# Reading a Nanobody Interface, One Mutant at a Time

Look first at the target's surface. The binder covers a patch built from an edge strand (Glu94, Lys95, Val96, Ile97), the loop after it (Leu98 to Arg101), and one face of a helix carrying Leu109, Arg112, Tyr113, Val116 and Arg117. Beside these lie Arg2, Lys3, Thr4, Asp35 and Arg36. So there is a greasy, partly aromatic centre with charged residues around it.

The target is a DUF1273 domain-containing protein from Bacillota, and the sequence shown may be one domain of it. The binder is a nanobody, numbered sequentially along the chain. Structures and binding outcomes alike are computed, not measured: plausible, but only predictions.

Target sequence: MRKTCALTGHRELSPDFDKNTLYDRLEEMIRSGCDRFLCGMAAGFDLAALECLVDLREKYRITLVACVPYLGQERGFPEPEKERYRRLMGMCDEKVILAGRYEAGCLLLRNRYMAVRADVVLAYCERGHGGTAYTVRYAQQHGVPVEFVKFHQKKED

Starting binder sequence: EVQLVESGGGQVETGGSLRLSCQASGSTERPYSMAWFRQRPGKEREFVATIIIVFDIATYGSSVKGRFTISRDNAKSTVYLQMNSLKPEDTAVYYCYADFKGFSSWGQGTQVTVSS

Predicted structure:
């Protein structure tokens, strides 16, 4: 069964973030039928997930779609992240450009666009507020299932 | 299967106007967005304009903003690009792109030539 998975997550990654755990979770999504992944190209979770998906492309036939909130999105990134962004953008199969320049609300518009075209959302969401939490709620309100990836290290029992 | 059919290309003098159309046919689905890209001689394909159909929002690349207008037919999966104040630098093959839920599609392209 072919499914589209939209990715959403925080721009800042917790100290417990584990890219191997993310890789494994994404592989599970592929094996459950996802072959098309929508990435909002934000720093943090989005780019980390996209790197994992690029690696997974060696084992699976998947389509990577950049959902770009505005042209020049990377302009405010630190220089190493600008290079990371450009490299990963060049590896995406498709690009959807949602604004020609920054406009108020364009980031949330990108998030809504991704949610409405997804069959499932994979979320890294540790807070009840912010853009990731908004995207989770929007997807749920529109009948799009949300699955979570967690990186918590629990205190010892 | 979805086919994107572009029309309206041709030759026009500097300062002139052209109107491109793109019709998505063969699908029971409505696209979520449609866009125009162009490829100028010796250059990479570049973004021209998008209409986000699901939200009814249009957006433009900086080189065409104010001169080009993207619009759609409310009754059909047809998108237009009105190109005004054309310059020789607008000479390119113009491609239509449509983004559906589970796939995307490109048209074959239509040539626009702006003469001095």

In the starting model, the binder's Phe55 and Ile52, both in CDR2, sit against the helix, while Asp99 in CDR3 pairs with the target's Arg117. This starting design is the first current lead. Each mutant is built on the current lead and compared with it.

## 1. F55M + I57W

Consider F55M + I57W, two edits in CDR2. Do they raise, lower, or preserve binding to the target?

Prediction: they lower it, by a large margin, and the current lead stays.

Phe55 packs against the target's Leu109, Arg112 and Tyr113. Met55 keeps the first two but swaps Tyr113 for Val116. Residue 57 touches Leu109 before and after. Methionine has no aromatic ring to offer Tyr113, which may contribute, though the edits came together and neither can be blamed alone.

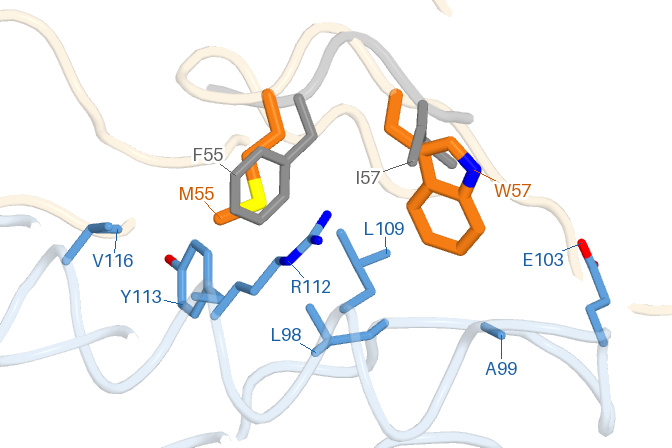
Close-up of F55M + I57W, with the old side chains gray, the new ones orange, and target residues including Leu109, Arg112, Tyr113 and Val116 blue. Dashes in these pictures mark polar contacts in a single prediction; the text counts only contacts that most of the models share.

## 2. F55W + G102W

Is binding to the target preserved in the F55W + G102W mutant, which puts one tryptophan in CDR2 and another in CDR3?

Prediction: no, it's reduced, and the lead is unchanged.

Trp55 keeps all of Phe55's partners and adds Val116. Gly102, which makes only marginal contact with Thr4 and Arg36, becomes a Trp that packs on Arg2 and forms a backbone hydrogen bond to Arg36. Yet the binder's Val54 loses Tyr113, and Thr59 loses its hydrogen bond to the Gly100 backbone. Two bulky side chains may disturb their neighbours; which one matters more is unresolved.

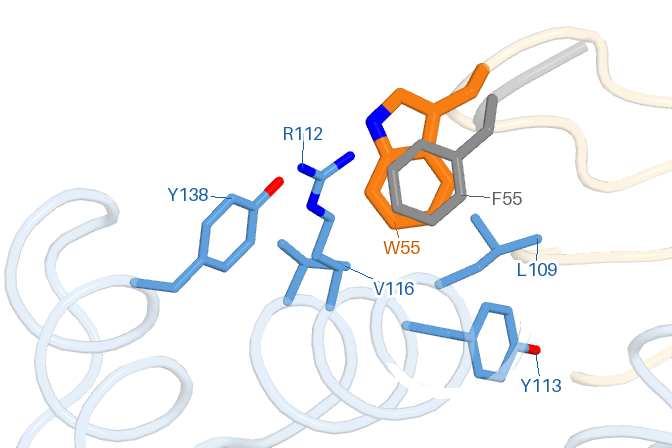
Close-up of F55W beside the target's Leu109, Arg112, Tyr113, Val116 and Tyr138.

## 3. S33N + F100L

Is the S33N + F100L mutant, with edits in CDR1 and CDR3, an improvement over the current lead?

Prediction: no, it's a step backward, so the lead stands.

Ser33 packs on the target's Tyr113 and hydrogen-bonds to it; Asn33 only packs. Residue 100 stays at the fringe near Arg117 either way. Elsewhere, the binder's Thr50 loses its hydrogen bond to the Ile97 backbone, Asp99 stops packing on Val96, and Thr59 shifts its hydrogen bond from Gly100 to Leu98. The loss of polar contacts probably contributes, but the pair doesn't say which edit is responsible.

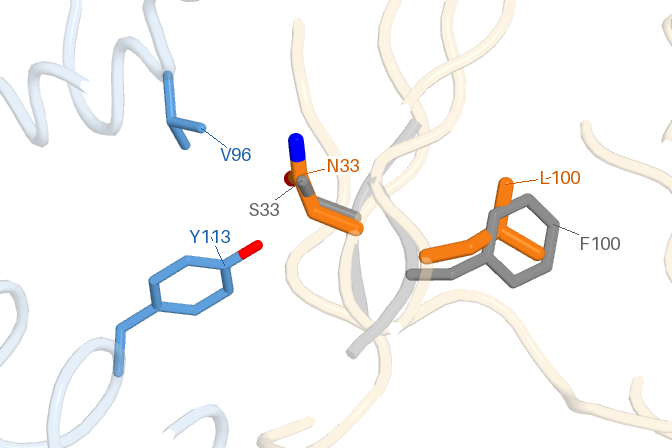
Close-up of S33N + F100L with the target's Val96 and Tyr113.

## 4. T59I + D99A

Would you be able to tell me whether T59I in CDR2, together with D99A in CDR3, damages the interface?

Prediction: yes, binding likely suffers, and severely. The lead is kept.

Thr59 packs on the target's Ala99 and hydrogen-bonds to the Gly100 backbone. Asp99 packs on Val96 and Arg117, hydrogen-bonds to Tyr113, and forms a salt bridge with Arg117. The model cannot place this mutant reliably, so its new contacts are unknown. Alanine carries no charge and so cannot pair with Arg117, a likely part of the loss, but T59I may share the blame.

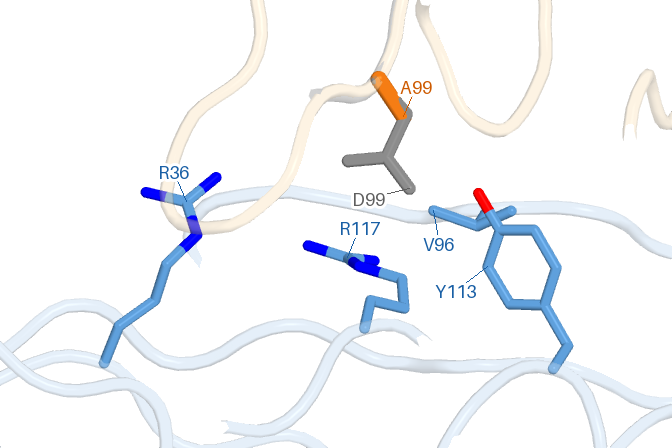
Close-up of D99A, laid onto the earlier design's pose, near the target's Arg36, Val96, Tyr113 and Arg117.

## 5. F55G

Can the F55G mutant, a single edit in CDR2, out-bind the current lead?

Prediction: no, it falls far short, and the lead remains.

Here one edit stands alone, so the predicted loss belongs to it. Phe55 packs on Leu109, Arg112 and Tyr113 of the target helix. Glycine has no side chain with which to replace that packing, the likely reason for the drop. No dependable pose emerges for the mutant, so we cannot say what remains in contact.

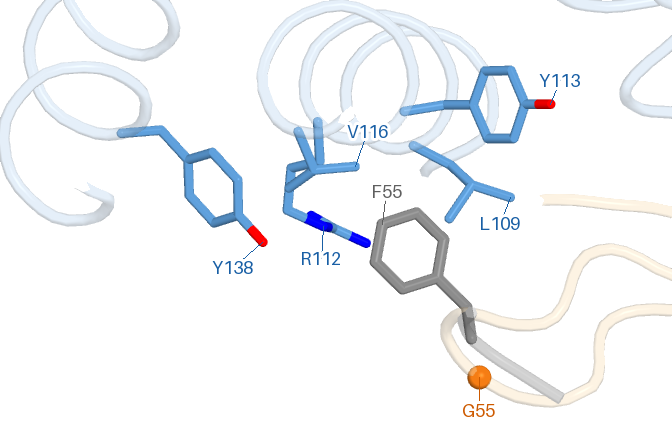
Close-up of F55G, laid onto the earlier design's pose, with the target's Leu109, Arg112, Tyr113, Val116 and Tyr138.

## 6. Y32N + F100Y

What's the verdict on Y32N in CDR1 combined with F100Y in CDR3?

Prediction: unfavourable, with weaker binding. The lead holds its place.

Tyr32 packs on the target's Tyr113, Val116 and Arg117, whereas the smaller Asn32 keeps only Tyr113. At position 100, the marginal Phe gives way to a Tyr whose backbone hydrogen-bonds to Arg117. There is a loss on one side and a gain on the other. The contacts alone don't settle why the balance comes out negative, or which edit tips it.

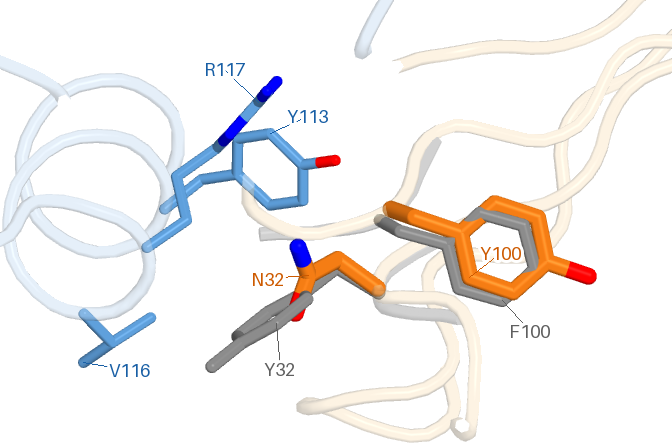
Close-up of Y32N + F100Y around the target's Tyr113, Val116 and Arg117.

## 7. Y32W + T50I

Consider Y32W in CDR1 with T50I in CDR2. Does the pair raise, lower, or preserve binding?

Prediction: it lowers it, by a lot, and the lead doesn't move.

Trp32 keeps Val116 and Arg117 but loses Tyr113. Thr50 hydrogen-bonds to the Ile97 backbone; Ile50 packs on Leu98 instead, having no hydroxyl to make that bond. The binder's Val54 also leaves Tyr113, Asp99 leaves Val96, and Thr59 shifts its hydrogen bond from Gly100 to Leu98. The disruption is broad, and its source within the pair remains open.

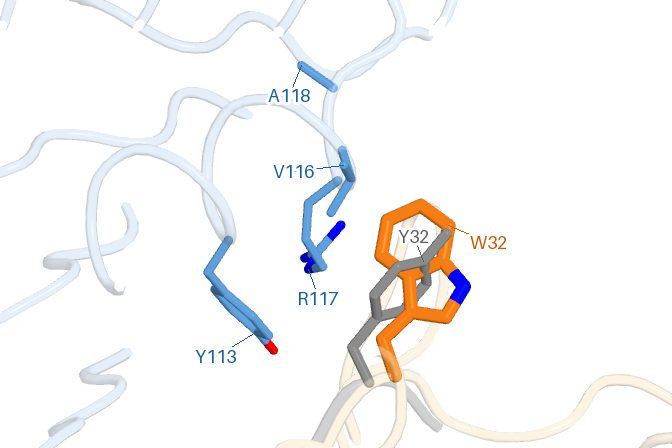
Close-up of Y32W with the target's Tyr113, Val116, Arg117 and Ala118.

## 8. T59L + G102E

Is binding to the target preserved in the T59L + G102E mutant, edited in CDR2 and CDR3?

Prediction: no, it's reduced, and the lead carries on unchanged.

Leu59 still packs on the target's Ala99 but loses the hydrogen bond to the Gly100 backbone, since leucine has no hydroxyl. That is a plausible cost. Glu102 gains a backbone hydrogen bond to Arg36. Around them, Phe47 and Thr50 pick up packing on Ala99 and Leu98, while Thr50 loses its hydrogen bond to Ile97 and Val54 its contact with Tyr113. The two edits' effects cannot be separated.

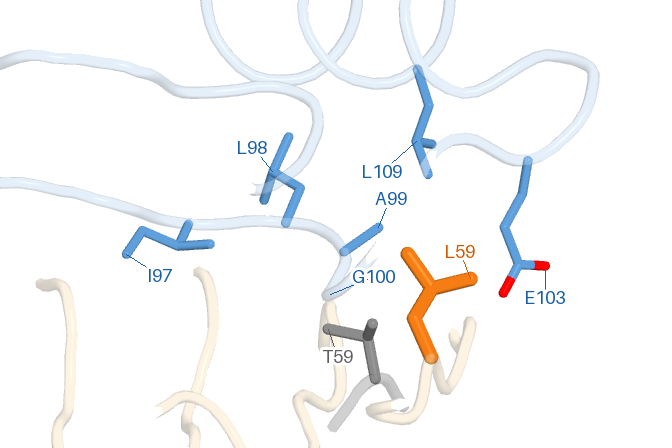
Close-up of T59L among the target's Ile97, Leu98, Ala99, Gly100, Glu103 and Leu109.

## 9. F100H

Is the F100H mutant, a lone edit in CDR3, an improvement over the current lead?

Prediction: no, it's a step backward, and the lead stays.

The edit is isolated, so the predicted loss is its own, but the contacts don't explain it. Phe100 sits at the margin near the target's Arg117, and His100 does the same. A residue can matter without touching the target much, perhaps through the shape of its own loop, though nothing here demonstrates that.

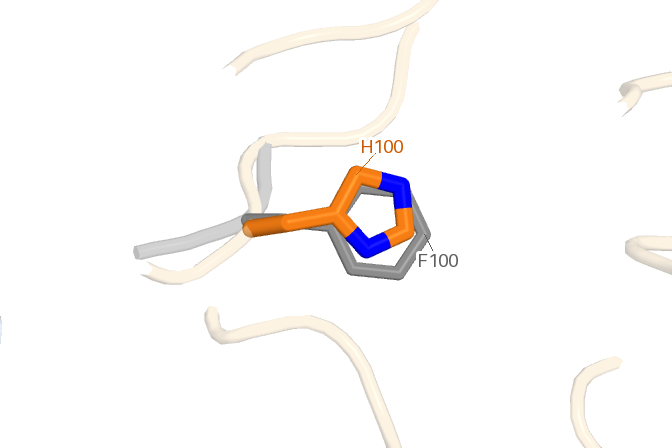
Close-up of F100H, where no target residue is close enough to be drawn.

## 10. F55V + D99M

Would you be able to tell me whether F55V in CDR2 plus D99M in CDR3 damages the interface?

Prediction: yes, binding likely suffers, with a large drop. The lead survives.

Both starting residues are well connected: Phe55 to Leu109, Arg112 and Tyr113, and Asp99 to Val96, Tyr113 and Arg117. The mutant has no reliable pose, so its contacts can't be read. Methionine is uncharged and cannot keep the salt bridge to Arg117, which likely hurts. Valine is also smaller than phenylalanine, and the two effects remain entangled.

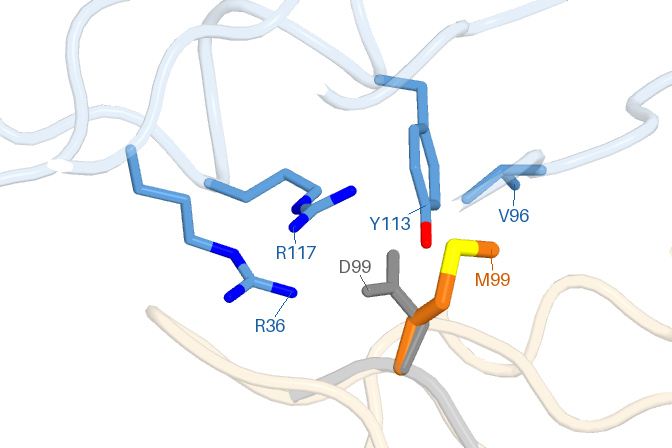
Close-up of D99M, laid onto the earlier design's pose, near the target's Arg36, Val96, Tyr113 and Arg117.

## 11. Y32G + G102R

Can the Y32G + G102R mutant, which removes a side chain in CDR1 and adds one in CDR3, out-bind the current lead?

Prediction: yes, it can, and it becomes the new lead.

Gly32 gives up Tyr32's packing and only grazes Tyr113 and Arg117. Arg102, by contrast, packs on Arg2 and Lys3, hydrogen-bonds to Thr4 and to the backbones of Arg2 and Lys3, and forms a salt bridge with Asp35. The binder's Asp99 trades its salt bridge with Arg117 for a backbone hydrogen bond. Arginine's positive charge suits the acidic Asp35, a likely source of the gain, but G102R was not tested without Y32G.

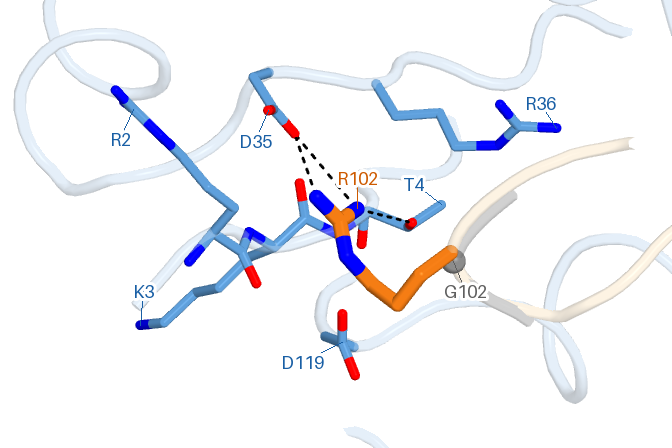
Close-up of G102R with the target's Arg2, Lys3, Thr4, Asp35, Arg36 and Asp119.

## 12. Y97Q

What's the verdict on Y97Q, a single CDR3 edit on the new lead?

Prediction: favourable. Binding improves, and Y97Q is carried forward.

Tyr97 lies near the target's Glu94, Lys95 and Val96 without engaging them closely. Gln97 hydrogen-bonds through its side chain to the Lys95 backbone. Glutamine's polar amide suits an exposed strand backbone, which probably accounts for the gain. With no partner edit, the predicted benefit belongs to Y97Q.

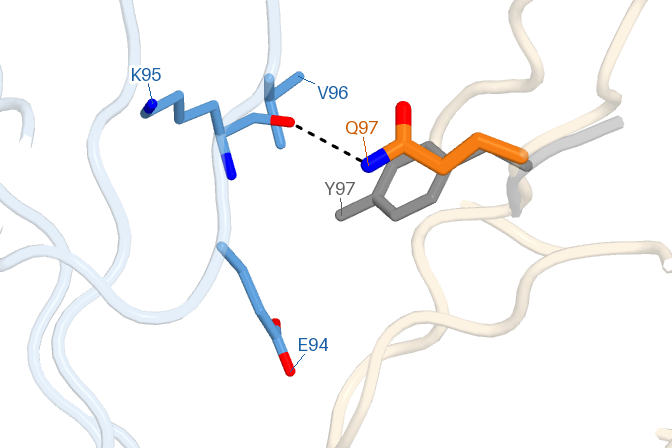
Close-up of Y97Q beside the target's Glu94, Lys95 and Val96.

## 13. T59S + S104V

Consider T59S in CDR2 with S104V in CDR3. Does the pair raise, lower, or preserve binding?

Prediction: it raises it, and both edits join the lead.

Ser59 keeps everything Thr59 did: packing on Ala99 and a hydrogen bond to the Gly100 backbone. Val104 still packs on Glu94 but loses Ser104's backbone hydrogen bond. The binder's Ser33 gains a backbone hydrogen bond to Tyr113, and Thr50 exchanges its bond to Ile97 for packing on Leu98. Lys101 and Arg102 each lose some packing. With gains and losses so mixed, the contacts don't clearly explain the improvement.

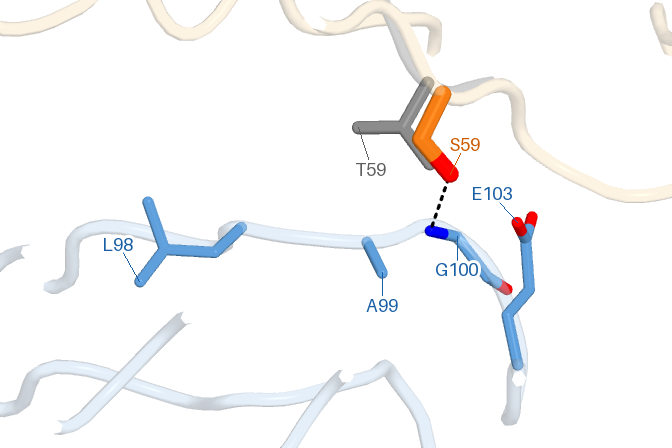
Close-up of T59S with the target's Leu98, Ala99, Gly100 and Glu103.

## 14. F55L + D99Y

Is binding to the target preserved in the F55L + D99Y mutant, edited in CDR2 and CDR3?

Prediction: no, it's sharply reduced, and the lead stays.

Leu55 keeps Phe55's three partners. In this lead, Asp99 forms a salt bridge with Arg36, hydrogen bonds to Tyr113 and Arg117, and packing on Val96. Tyr99 turns to Glu94, Lys95 and Val96 instead, and the binder's Ser33 loses Tyr113 entirely. Tyrosine lacks the negative charge that pairs with Arg36, a probable cost, though F55L may add to it.

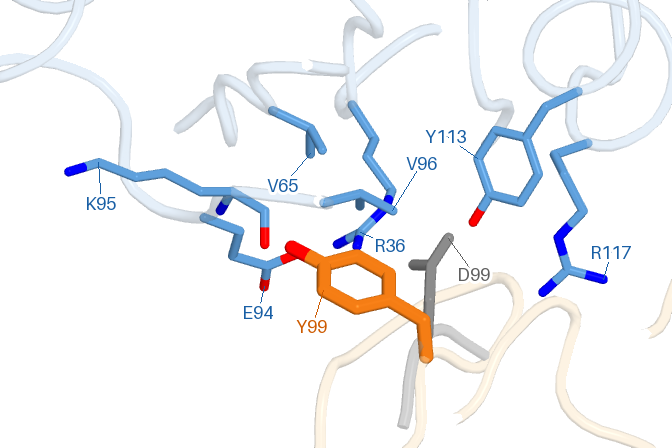
Close-up of D99Y with the target's Arg36, Val65, Glu94, Lys95, Val96, Tyr113 and Arg117.

## 15. S33N + V104S

Is the S33N + V104S mutant, edited in CDR1 and CDR3, an improvement over the current lead?

Prediction: no, it's about on par, so the lead is retained.

Asn33 loses Ser33's hydrogen bonds to Tyr113 but packs on Val96 as well as Tyr113. Ser104 gains hydrogen bonds to Glu94, while the binder's Trp106 loses one to the same residue, and Asp99 now sits near Glu94's like charge. Gains and losses may roughly cancel.

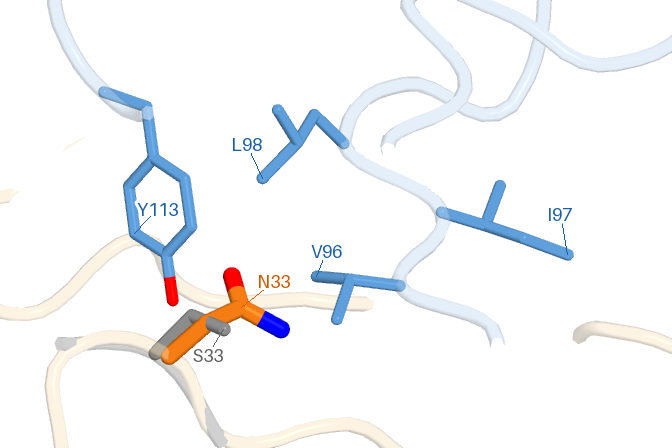
Close-up of S33N with the target's Val96, Ile97, Leu98 and Tyr113.

## What this target wants from a binder

The overall best is the lead from mutant 13, combining Y32G, G102R, Y97Q, T59S and S104V. It is predicted to bind far better than the starting design.

Final binder sequence: EVQLVESGGGQVETGGSLRLSCQASGSTERPGSMAWFRQRPGKEREFVATIIIVFDIASYGSSVKGRFTISRDNAKSTVYLQMNSLKPEDTAVYYCQADFKRFVSWGQGTQVTVSS

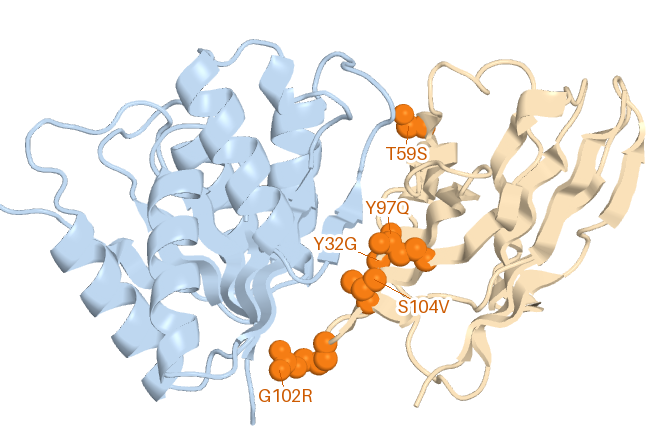
The whole final complex, with the target pale blue, the binder pale orange, and the side chains that differ from the start shown as orange spheres.

The predictions favor phenylalanine at 55, set against Leu109, Arg112 and Tyr113. Glycine there is costly on its own, and Met, Trp, Val and Leu all appear in weaker pairs. They also favor aspartate at 99, near Arg36, Tyr113 and Arg117: Ala, Met and Tyr each come with a large loss, though always beside another edit.

At 59, a small hydroxyl side chain looks best for reaching the Gly100 backbone. Serine appears in an improved pair, Ile and Leu in weaker ones. At 102, arginine suits the corner by Asp35, while Trp and Glu sit in losing pairs. At 97, glutamine helps by itself, meeting the Lys95 backbone.

Other positions teach caution. Phe100 is best left alone, since histidine weakens predicted binding unaided, for reasons the contacts don't show. At 32, glycine belongs to a winning pair, and Asn and Trp to losing ones, so lost packing there need not be fatal. Position 104 seems tolerant, and S33N shows no benefit in either pair.

In short, the predictions favor keeping the aromatic anchor and the acid, adding polar or positive groups where the target offers backbone or Asp35, and avoiding greasy replacements at 59 and 99.